A tryptophan, the only one in its chain, sat where a helix gave way to a loop on our target, the penicillinase repressor from Floricoccus. We will follow a nanobody at that site as a script made changes to the baseline, the best design so far. Every structure and binding outcome here came from a prediction model rather than an experiment.

Here is the target: MQKINPKELEILDILWNKAVPMTSKDILEADSNLVMSTIQSTLKKLLKKELVVVDGITYSGTVLTRTYVPTLSQEEFVLNQYKGLDAKNLVSLLIANTDESNRKATISEIDKIVKEAKKSL

And the starting nanobody: DVQLVESGGGLVQAGGSLRLSCAASGFIFSSSDMYWGRQAPGKGREWVSGINAGNGNIAYASSVKGRFTISRDNAKNTLYLQMNNLKPEDTALYYCVKRGGYDLGSSSSSGKGLYWGQGTQVTVSS

Computed backbone of the complex, before any changes:
């Protein structure tokens, strides 16, 4: 299990919720409790851990700057951190923890995923 | 196998419109984050617009905001980009990009989980 500190997870969460690559300035604008020096040092750590990569370059104001993307989805990250998760148990828990109002819709979506997966057997 | 097939590119005059499509197969489309990228001649790749699967968040590059609209149709496994008020600087090869995909044997190595289509050429004449 790779050790992740709270600031690393905070920045990953911002990146996971944004559909496009983000600059350091984009990350700063997404969370008022962050400061740029923390963002930049945390991105260096995430780069070293290969949890983010530089996707490209764009303007931030008048300066060319790097854009970052996560290397894993949030779900891939969780599965990577915890080996030996049981699929049946995990699915059962996810369904059980769904709000009563959303449970039927969630089960329907899972059923569609299972049906699609069966086509590739 | 993941397949992303872009279409809808072509030659158009400045001020015109095009609608790009990306037909996706080989993965669970409704669970995948998707974005459009582009590459102009002699330039590096840049992102254009993206859409998250779960929360449905949408983002646009500042150069296209207000002119381009991204959408997805999960029933048809198709990603769209409506491009209006096209400008010559929009001339590029446009790519459909899938982000993520643990089921493809991805490790934590660089560049994993991103899948690019072949691209569709958009040329905007003045």
């Amino acid at each position: 299990m790779q050790k992740i500190n709270p600031k690393e997870l905070e920045i990953l969460d911002i990146l996971w919720n944004k559909a496009v690559p983000m600059t350091s300035k984009d990350i700063l604008e997404a969370d008022s409790n962050l400061v740029m020096s923390t963002i930049q040092s945390t991105l260096k750590k995430l780069l070293k851990k290969e949890l983010v990569v530089v996707d490209g370059i764009t303007y931030s104001g008048t300066v060319l700057t790097r854009t970052y993307v996560p290397t894993l989805s949030q779900e891939e990250f969780v599965l990577n951190q915890y080996k030996g998760l049981d699929a049946k148990n995990l699915v059962s828990l996810l369904i059980a923890n769904t709000d009563e109002s959303n449970r039927k819709a969630t089960i329907s979506e899972i059923d569609k995923i299972v049906k699609e997966a069966k086509k590739s057997l | 196998d993941v397949q992303l097939v872009e279409s809808g590119g072509g030659l158009v005059q400045a001020g015109g419109s095009l609608r790009l499509s990306c037909a996706a197969s080989g993965f669970i489309f409704s669970s995948s984050d998707m974005y459009w990228g582009r590459q102009a001649p002699g330039k590096g790749r840049e992102w254009v617009s993206g859409i998250n699967a779960g929360n449905g968040n949408i983002a646009y590059a500042s150069s296209v905001k207000g002119r381009f609209t991204i959408s997805r149709d999960n029933a048809k496994n198709t990603l769209y980009l409506q491009m209006n008020n096209l400008k010559p600087e929009d001339t590029a090869l446009y790519y459909c990009v899938k982000r993520g995909g643990y089921d493809l044997g991805s490790s934590s190595s660089s560049g994993k989980g991103l899948y690019w289509g072949q691209g569709t050429q958009v040329t905007v004449s003045s």

Numbering runs sequentially along each chain, with no antibody scheme. At the start, the binder's framework W47 rested on target V20 and P21. In CDR2, N52 hydrogen-bonded to the target backbone at that tryptophan, W16, and at A19. In CDR3, R99 bonded to the backbone of target K18 and lay against P70.

## Trial 1: G100P

Introducing G100P into CDR3 raised the predicted affinity. The glycine had only grazed target E76, whereas the proline settled against T71 and L72 in a target loop. Binder R99 also gained packing with target A19, and binder L104 with E116. Proline plausibly supplied both a nonpolar surface and a stiffer backbone. This became the baseline.

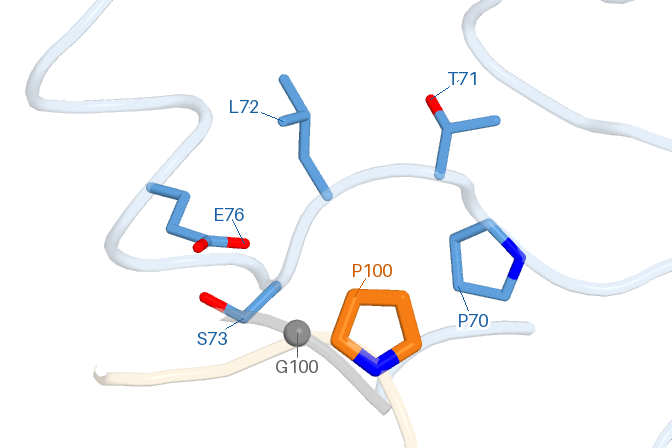
G100P, with the old residue gray, the new one orange, and target P70, T71, L72, S73 and E76 blue. These views use one predicted model apiece and draw its polar contacts as dashes; the text follows the consensus of the predictions, so the two can differ.

## Trial 2: L104I and G111R

Computed affinity following L104I and G111R, both in CDR3, turned out about the same. The leucine had lain against target E116 and A117, while the isoleucine just brushed I113. Residue 111 skimmed target T71 either way. Binder Y102 engaged target E76, but P100 lost L72, perhaps an even trade. Neither change was kept.

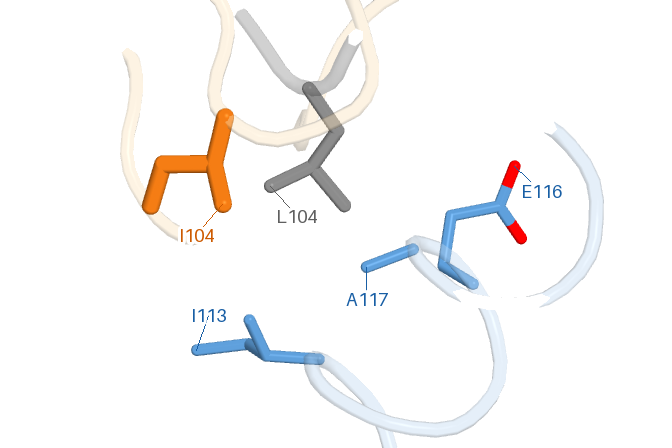
L104I beside target I113, E116 and A117.

## Trial 3: P100T

P100T probably made a worse binder, by the model's reckoning. Threonine gave up the proline's packing and scarcely reached target T71. The pose shifted, and binder R99 lost the hydrogen bonds it had been making to the target backbone at L15, K18 and A19. That suggested the proline helped position its neighbor, and we kept it.

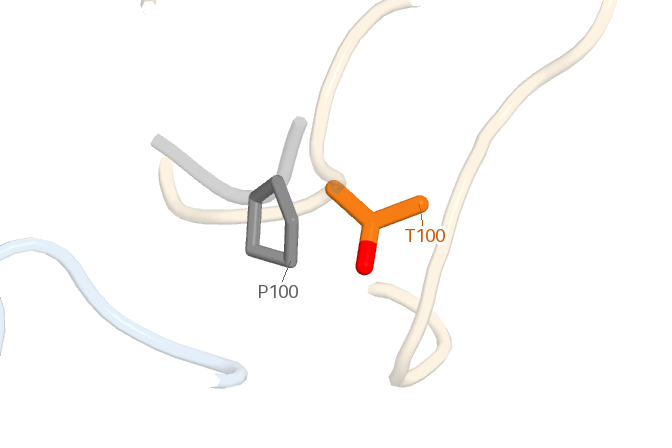
P100T, with the old binder laid onto the new pose.

## Trial 4: G54S and L104I

Carrying G54S and L104I, the nanobody was predicted to bind much like the baseline. Residue 54, in CDR2, had no lasting target contact in either form. The isoleucine still met target E116, though no longer A117, so either aliphatic shape seemed tolerable. The baseline stood.

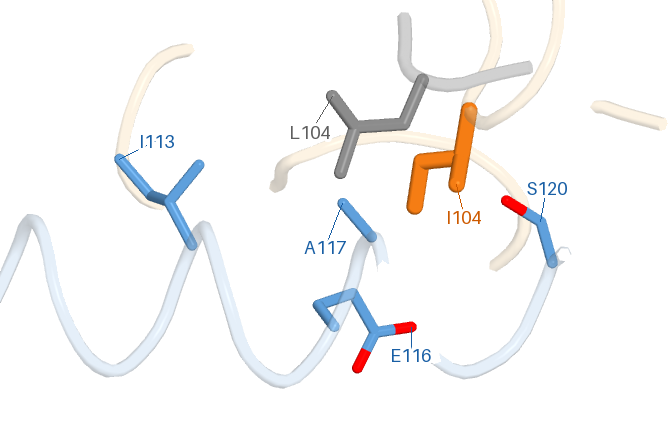
L104I beside target I113, E116, A117 and S120.

## Trial 5: N52Q with CDR3 changes

As for N52Q, P100R, G101S and L104S, the modelled binding was far looser. No reliable pose emerged, so there were no new contacts to inspect. The set removed the asparagine bonded to target W16 and A19, the proline on T71 and L72, and the leucine on E116 and A117. Any of these might have mattered, and the set was dropped.

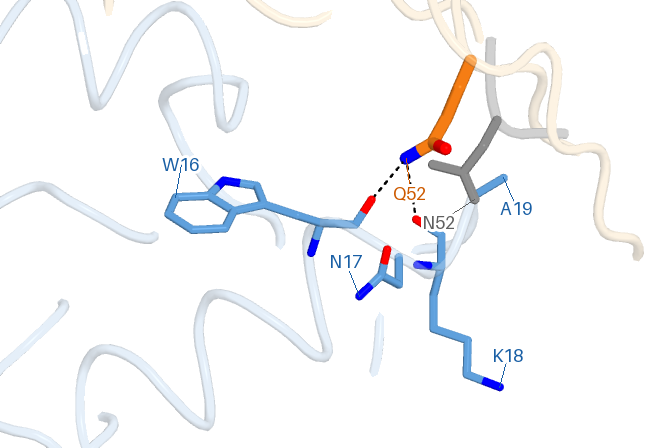
N52Q with target W16, N17, K18 and A19.

## Trial 6: S108I and G111R

From what the model said, S108I and G111R likely had little effect on binding. The isoleucine found target L72 where serine had lacked a partner, while the arginine held nothing consistently. In a shifted pose, binder R99 exchanged backbone bonds at target L15 and K18 for bonding at T71, and binder I28 left target I113. Gains and losses may have cancelled, and the baseline stayed.

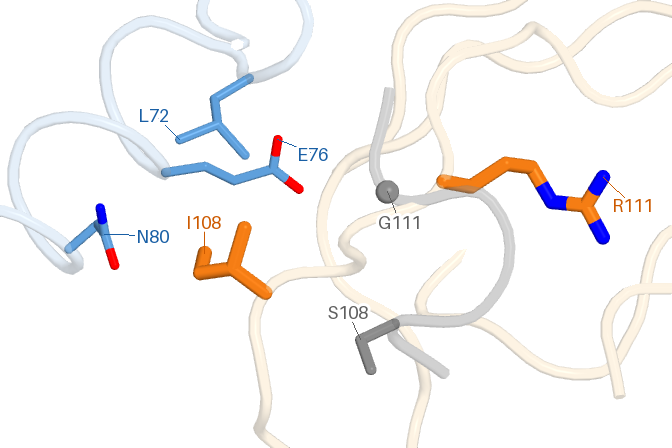
S108I and G111R near target L72, E76 and N80, with the old binder laid onto the new pose.

## Trial 7: Across the CDRs

Introducing S31T, A59T, G101D and K112R lowered the predicted affinity. Binder A59 had rested on target K18 and V20; threonine kept V20 and hydrogen-bonded to the A19 backbone. However, residue 112 loosened its contact with target T71, and residues 31 and 101 remained peripheral. The pose moved and binder R99 lost its backbone bonds, which may have outweighed the gain. Nothing was carried forward.

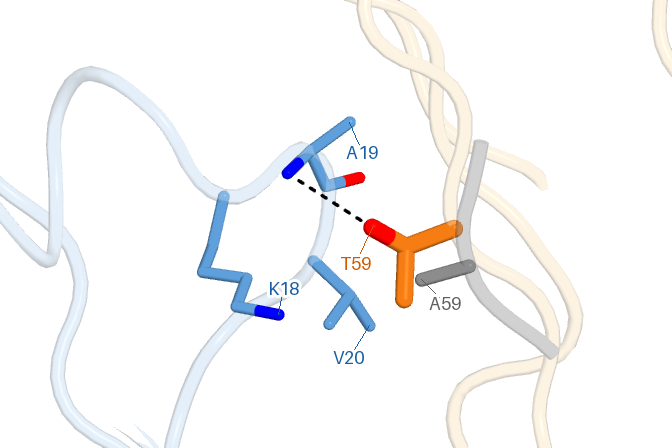
A59T with target K18, A19 and V20.

## Trial 8: N52D and Y102K

Expected affinity following N52D and Y102K turned out far lower, with no dependable pose. Asparagine can donate hydrogen bonds to backbone carbonyls, such as those of target W16 and A19, and aspartate cannot. That was a tempting explanation, since binder Y102 had no stable contact, but the lysine could not be ruled out. Both were discarded.

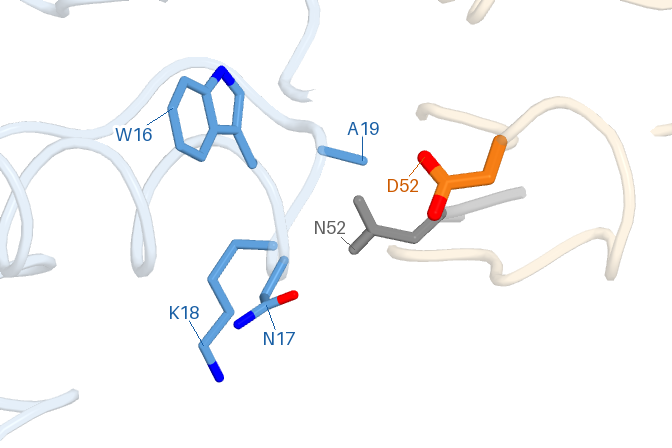
N52D with target W16, N17, K18 and A19.

## Trial 9: Positions 35, 51, 52 and 100

Y35D, I51L, N52H and P100S probably made a far worse binder, one the model could not place with confidence. Binder Y35 had covered target P21, a nonpolar ring unlikely to welcome aspartate. The N52 amide and P100 ring went too, so no single cause could be assigned. The baseline remained.

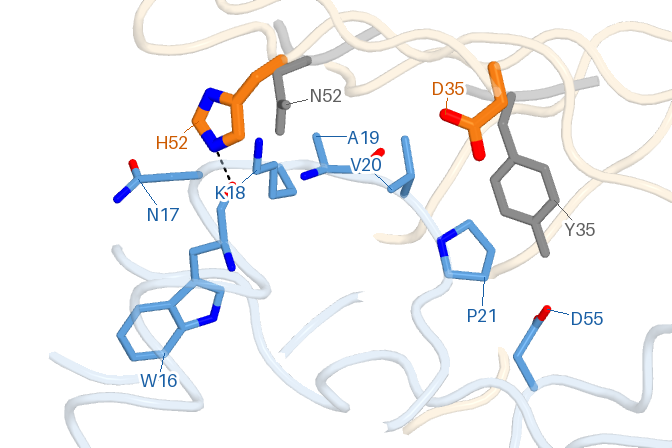
N52H and Y35D with target W16 through P21 and D55.

## Trial 10: L104I and G113A

Carrying L104I and G113A, the nanobody was predicted to bind better than the baseline. Residue 104 kept target A117 and let go of E116. The new alanine in CDR3 lightly touched target V53, P70 and T71, where glycine had made no regular contact. Its methyl group may have filled a small gap, though it was never tried alone. Both changes entered the baseline.

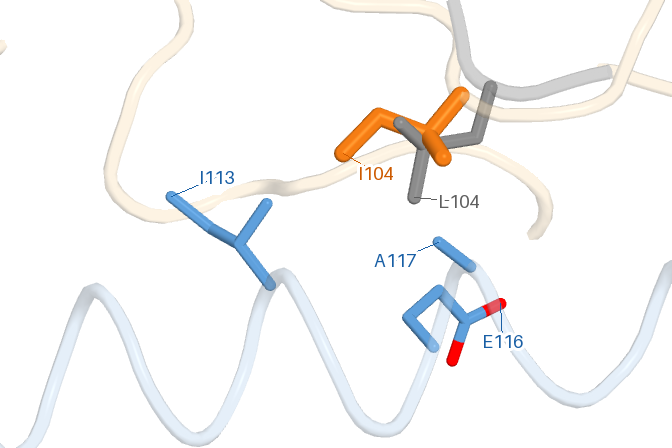
L104I beside target I113, E116 and A117.

## Trial 11: G50D with CDR3 changes

Turning to G50D, Y102S, I104P and L114I, the modelled binding was far looser, and the pose was unresolved. In the baseline, binder Y102 had hydrogen-bonded to target E75, I104 had met A117, and L114 had leaned on V69. Binder G50 lay near target A19 and V20, where a charge might fit poorly. These possibilities could not be separated, and the set was rejected.

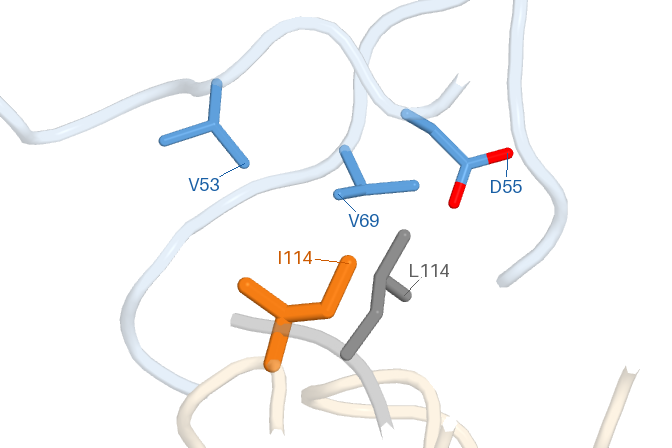
L114I with target V53, D55 and V69.

## Trial 12: Positions 32, 54, 108 and 111

According to the model, S32T, G54S, S108I and G111R likely enhanced binding. None of the old residues had held the target steadily. Now R111 formed a salt bridge with target E76, and I108 grazed L72 and E76, although binder N52 lost its bond to target A19. Binder T32 and S54 found no partners.

The charge pair was a plausible contributor, but recall that S108I and G111R had been neutral on the earlier baseline, so context apparently mattered. The whole set went forward.

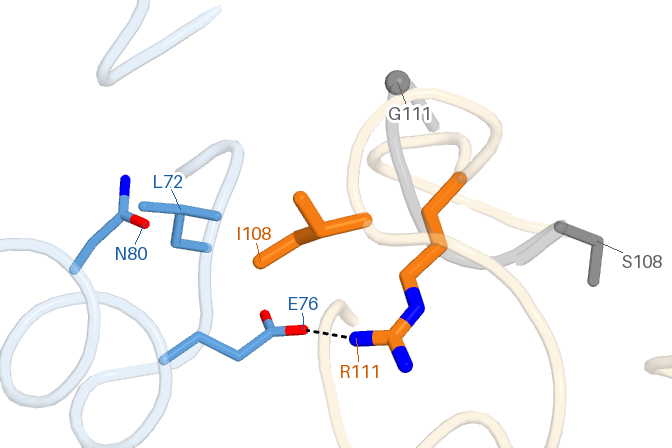
S108I and G111R near target L72, E76 and N80, with the old binder laid onto the new pose.

## Trial 13: Positions 33, 35, 50 and 51

Introducing D33Y, Y35H, G50L and I51T sharply lowered the predicted affinity. The old residues had faced target W16, A19, V20 and P21. The nanobody now docked differently, with its Y33 bonded to target D55, H35 near T71 and E76, and L50 near V53 and V69. Presumably the reshaped surface no longer matched its original patch. The baseline was retained.

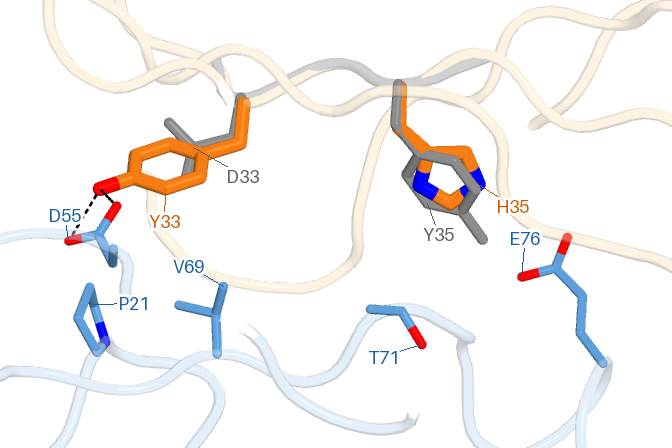
Y35H and D33Y with target P21, D55, V69, T71 and E76, the old binder laid onto the new pose.

## Trial 14: D33H and G50N

Computed affinity following D33H and G50N turned out far lower. Both positions actually gained contact: histidine pressed on target A19, while asparagine bonded to that residue's backbone and met V20. Yet binder A59 lost target V20, and R99 lost its bond to K18. The added bulk may have displaced these neighbors, though the contacts hardly explained so large a drop. Neither change survived.

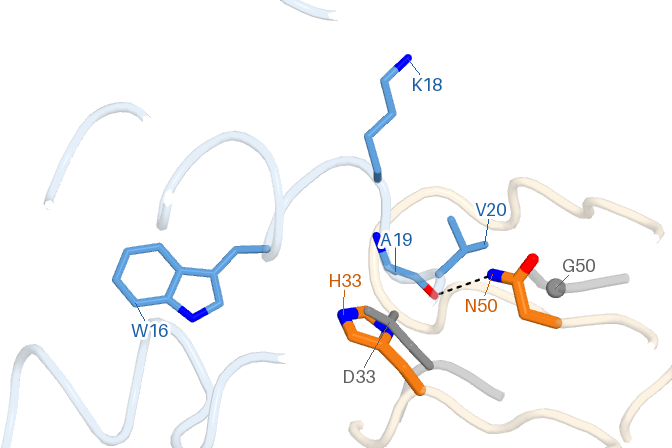
G50N and D33H with target W16, K18, A19 and V20.

## Trial 15: F27Y with CDR3 changes

The prediction for F27Y, P100D, I104L and I108T was probably a far worse binder. Aspartate merely skimmed target T71, residue 104 lost target S120, and residues 27 and 108 lost their faint contacts. As with P100T, the pose shifted and binder R99 let go of the target backbone, consistent with a supporting role for proline. The baseline held.

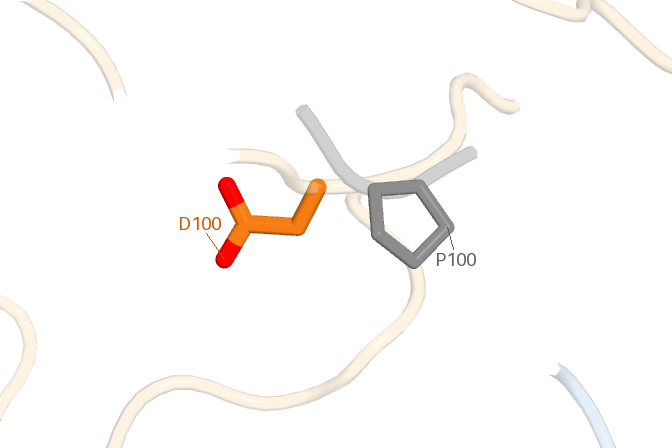
P100D, with the old binder laid onto the new pose.

## Trial 16: M34I and I51E

Carrying M34I and I51E, the nanobody was expected to bind worse than the baseline. Both old residues had only brushed target A19, as the glutamate still did. Despite new contacts elsewhere, binder N52 lost its packing with target A19, and R99 with P70. These positions often face a nanobody's core, so the effect may have been indirect. Both were left behind.

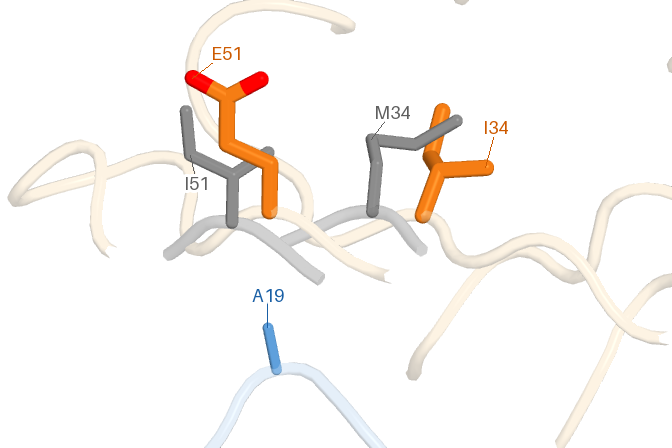
I51E and M34I beside target A19.

## Trial 17: R99M with CDR2 changes

With G50S, N52S, A59G and R99M, the modelled binding was far looser, and no trustworthy pose remained. Methionine could not reproduce the arginine's side-chain hydrogen bonds to target L15, K18 and A19. But the side chains covering target A19 and V20 were also trimmed, leaving the cause uncertain. The set was not adopted.

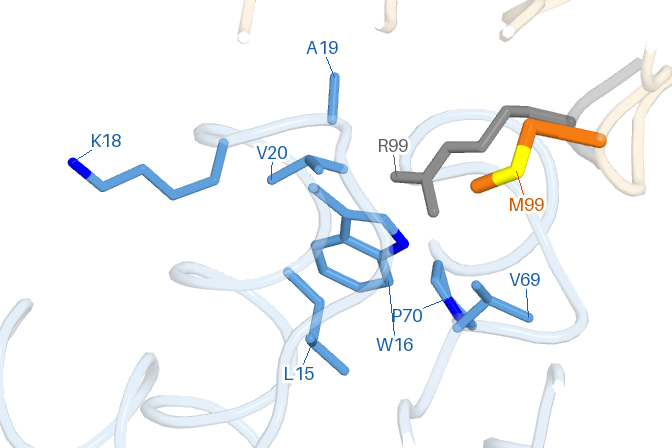
R99M with target L15, W16, K18, A19, V20, V69 and P70.

## What the target wanted

The best design came from trial 12 and carried S32T, G54S, G100P, L104I, S108I, G111R and G113A. It was predicted to bind far better than the start, with moderate confidence in its interface.

Its sequence was: DVQLVESGGGLVQAGGSLRLSCAASGFIFSSTDMYWGRQAPGKGREWVSGINASNGNIAYASSVKGRFTISRDNAKNTLYLQMNNLKPEDTALYYCVKRPGYDIGSSISSRKALYWGQGTQVTVSS

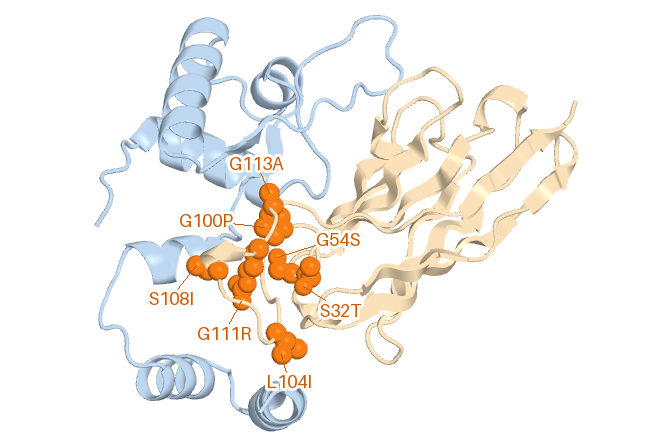
The final complex, with the target pale blue, the binder pale orange, and side chains that differ from the start as orange spheres.

So what should you take away? The predictions favored an arginine at binder position 99, donating hydrogen bonds to the target backbone at L15, K18 and A19, with a rigid proline at 100 against T71 and L72. They favored aromatic Y35 and W47 over target V20 and P21, a small A59 beside V20, and a neutral amide, N52, at A19.

Further along CDR3, the preferred design paired Y102 with target E75 and a positive R111 with E76. Its nonpolar I104, A113 and L114 met target S120, T71 and V69, respectively.

The predictions argued against giving up the binder's P100, adding a side chain at G50, or replacing N52, although the last two were only tried alongside other changes. Be wary, too, of new contacts that come at the cost of R99's hold on the target backbone, because no such trade improved predicted binding.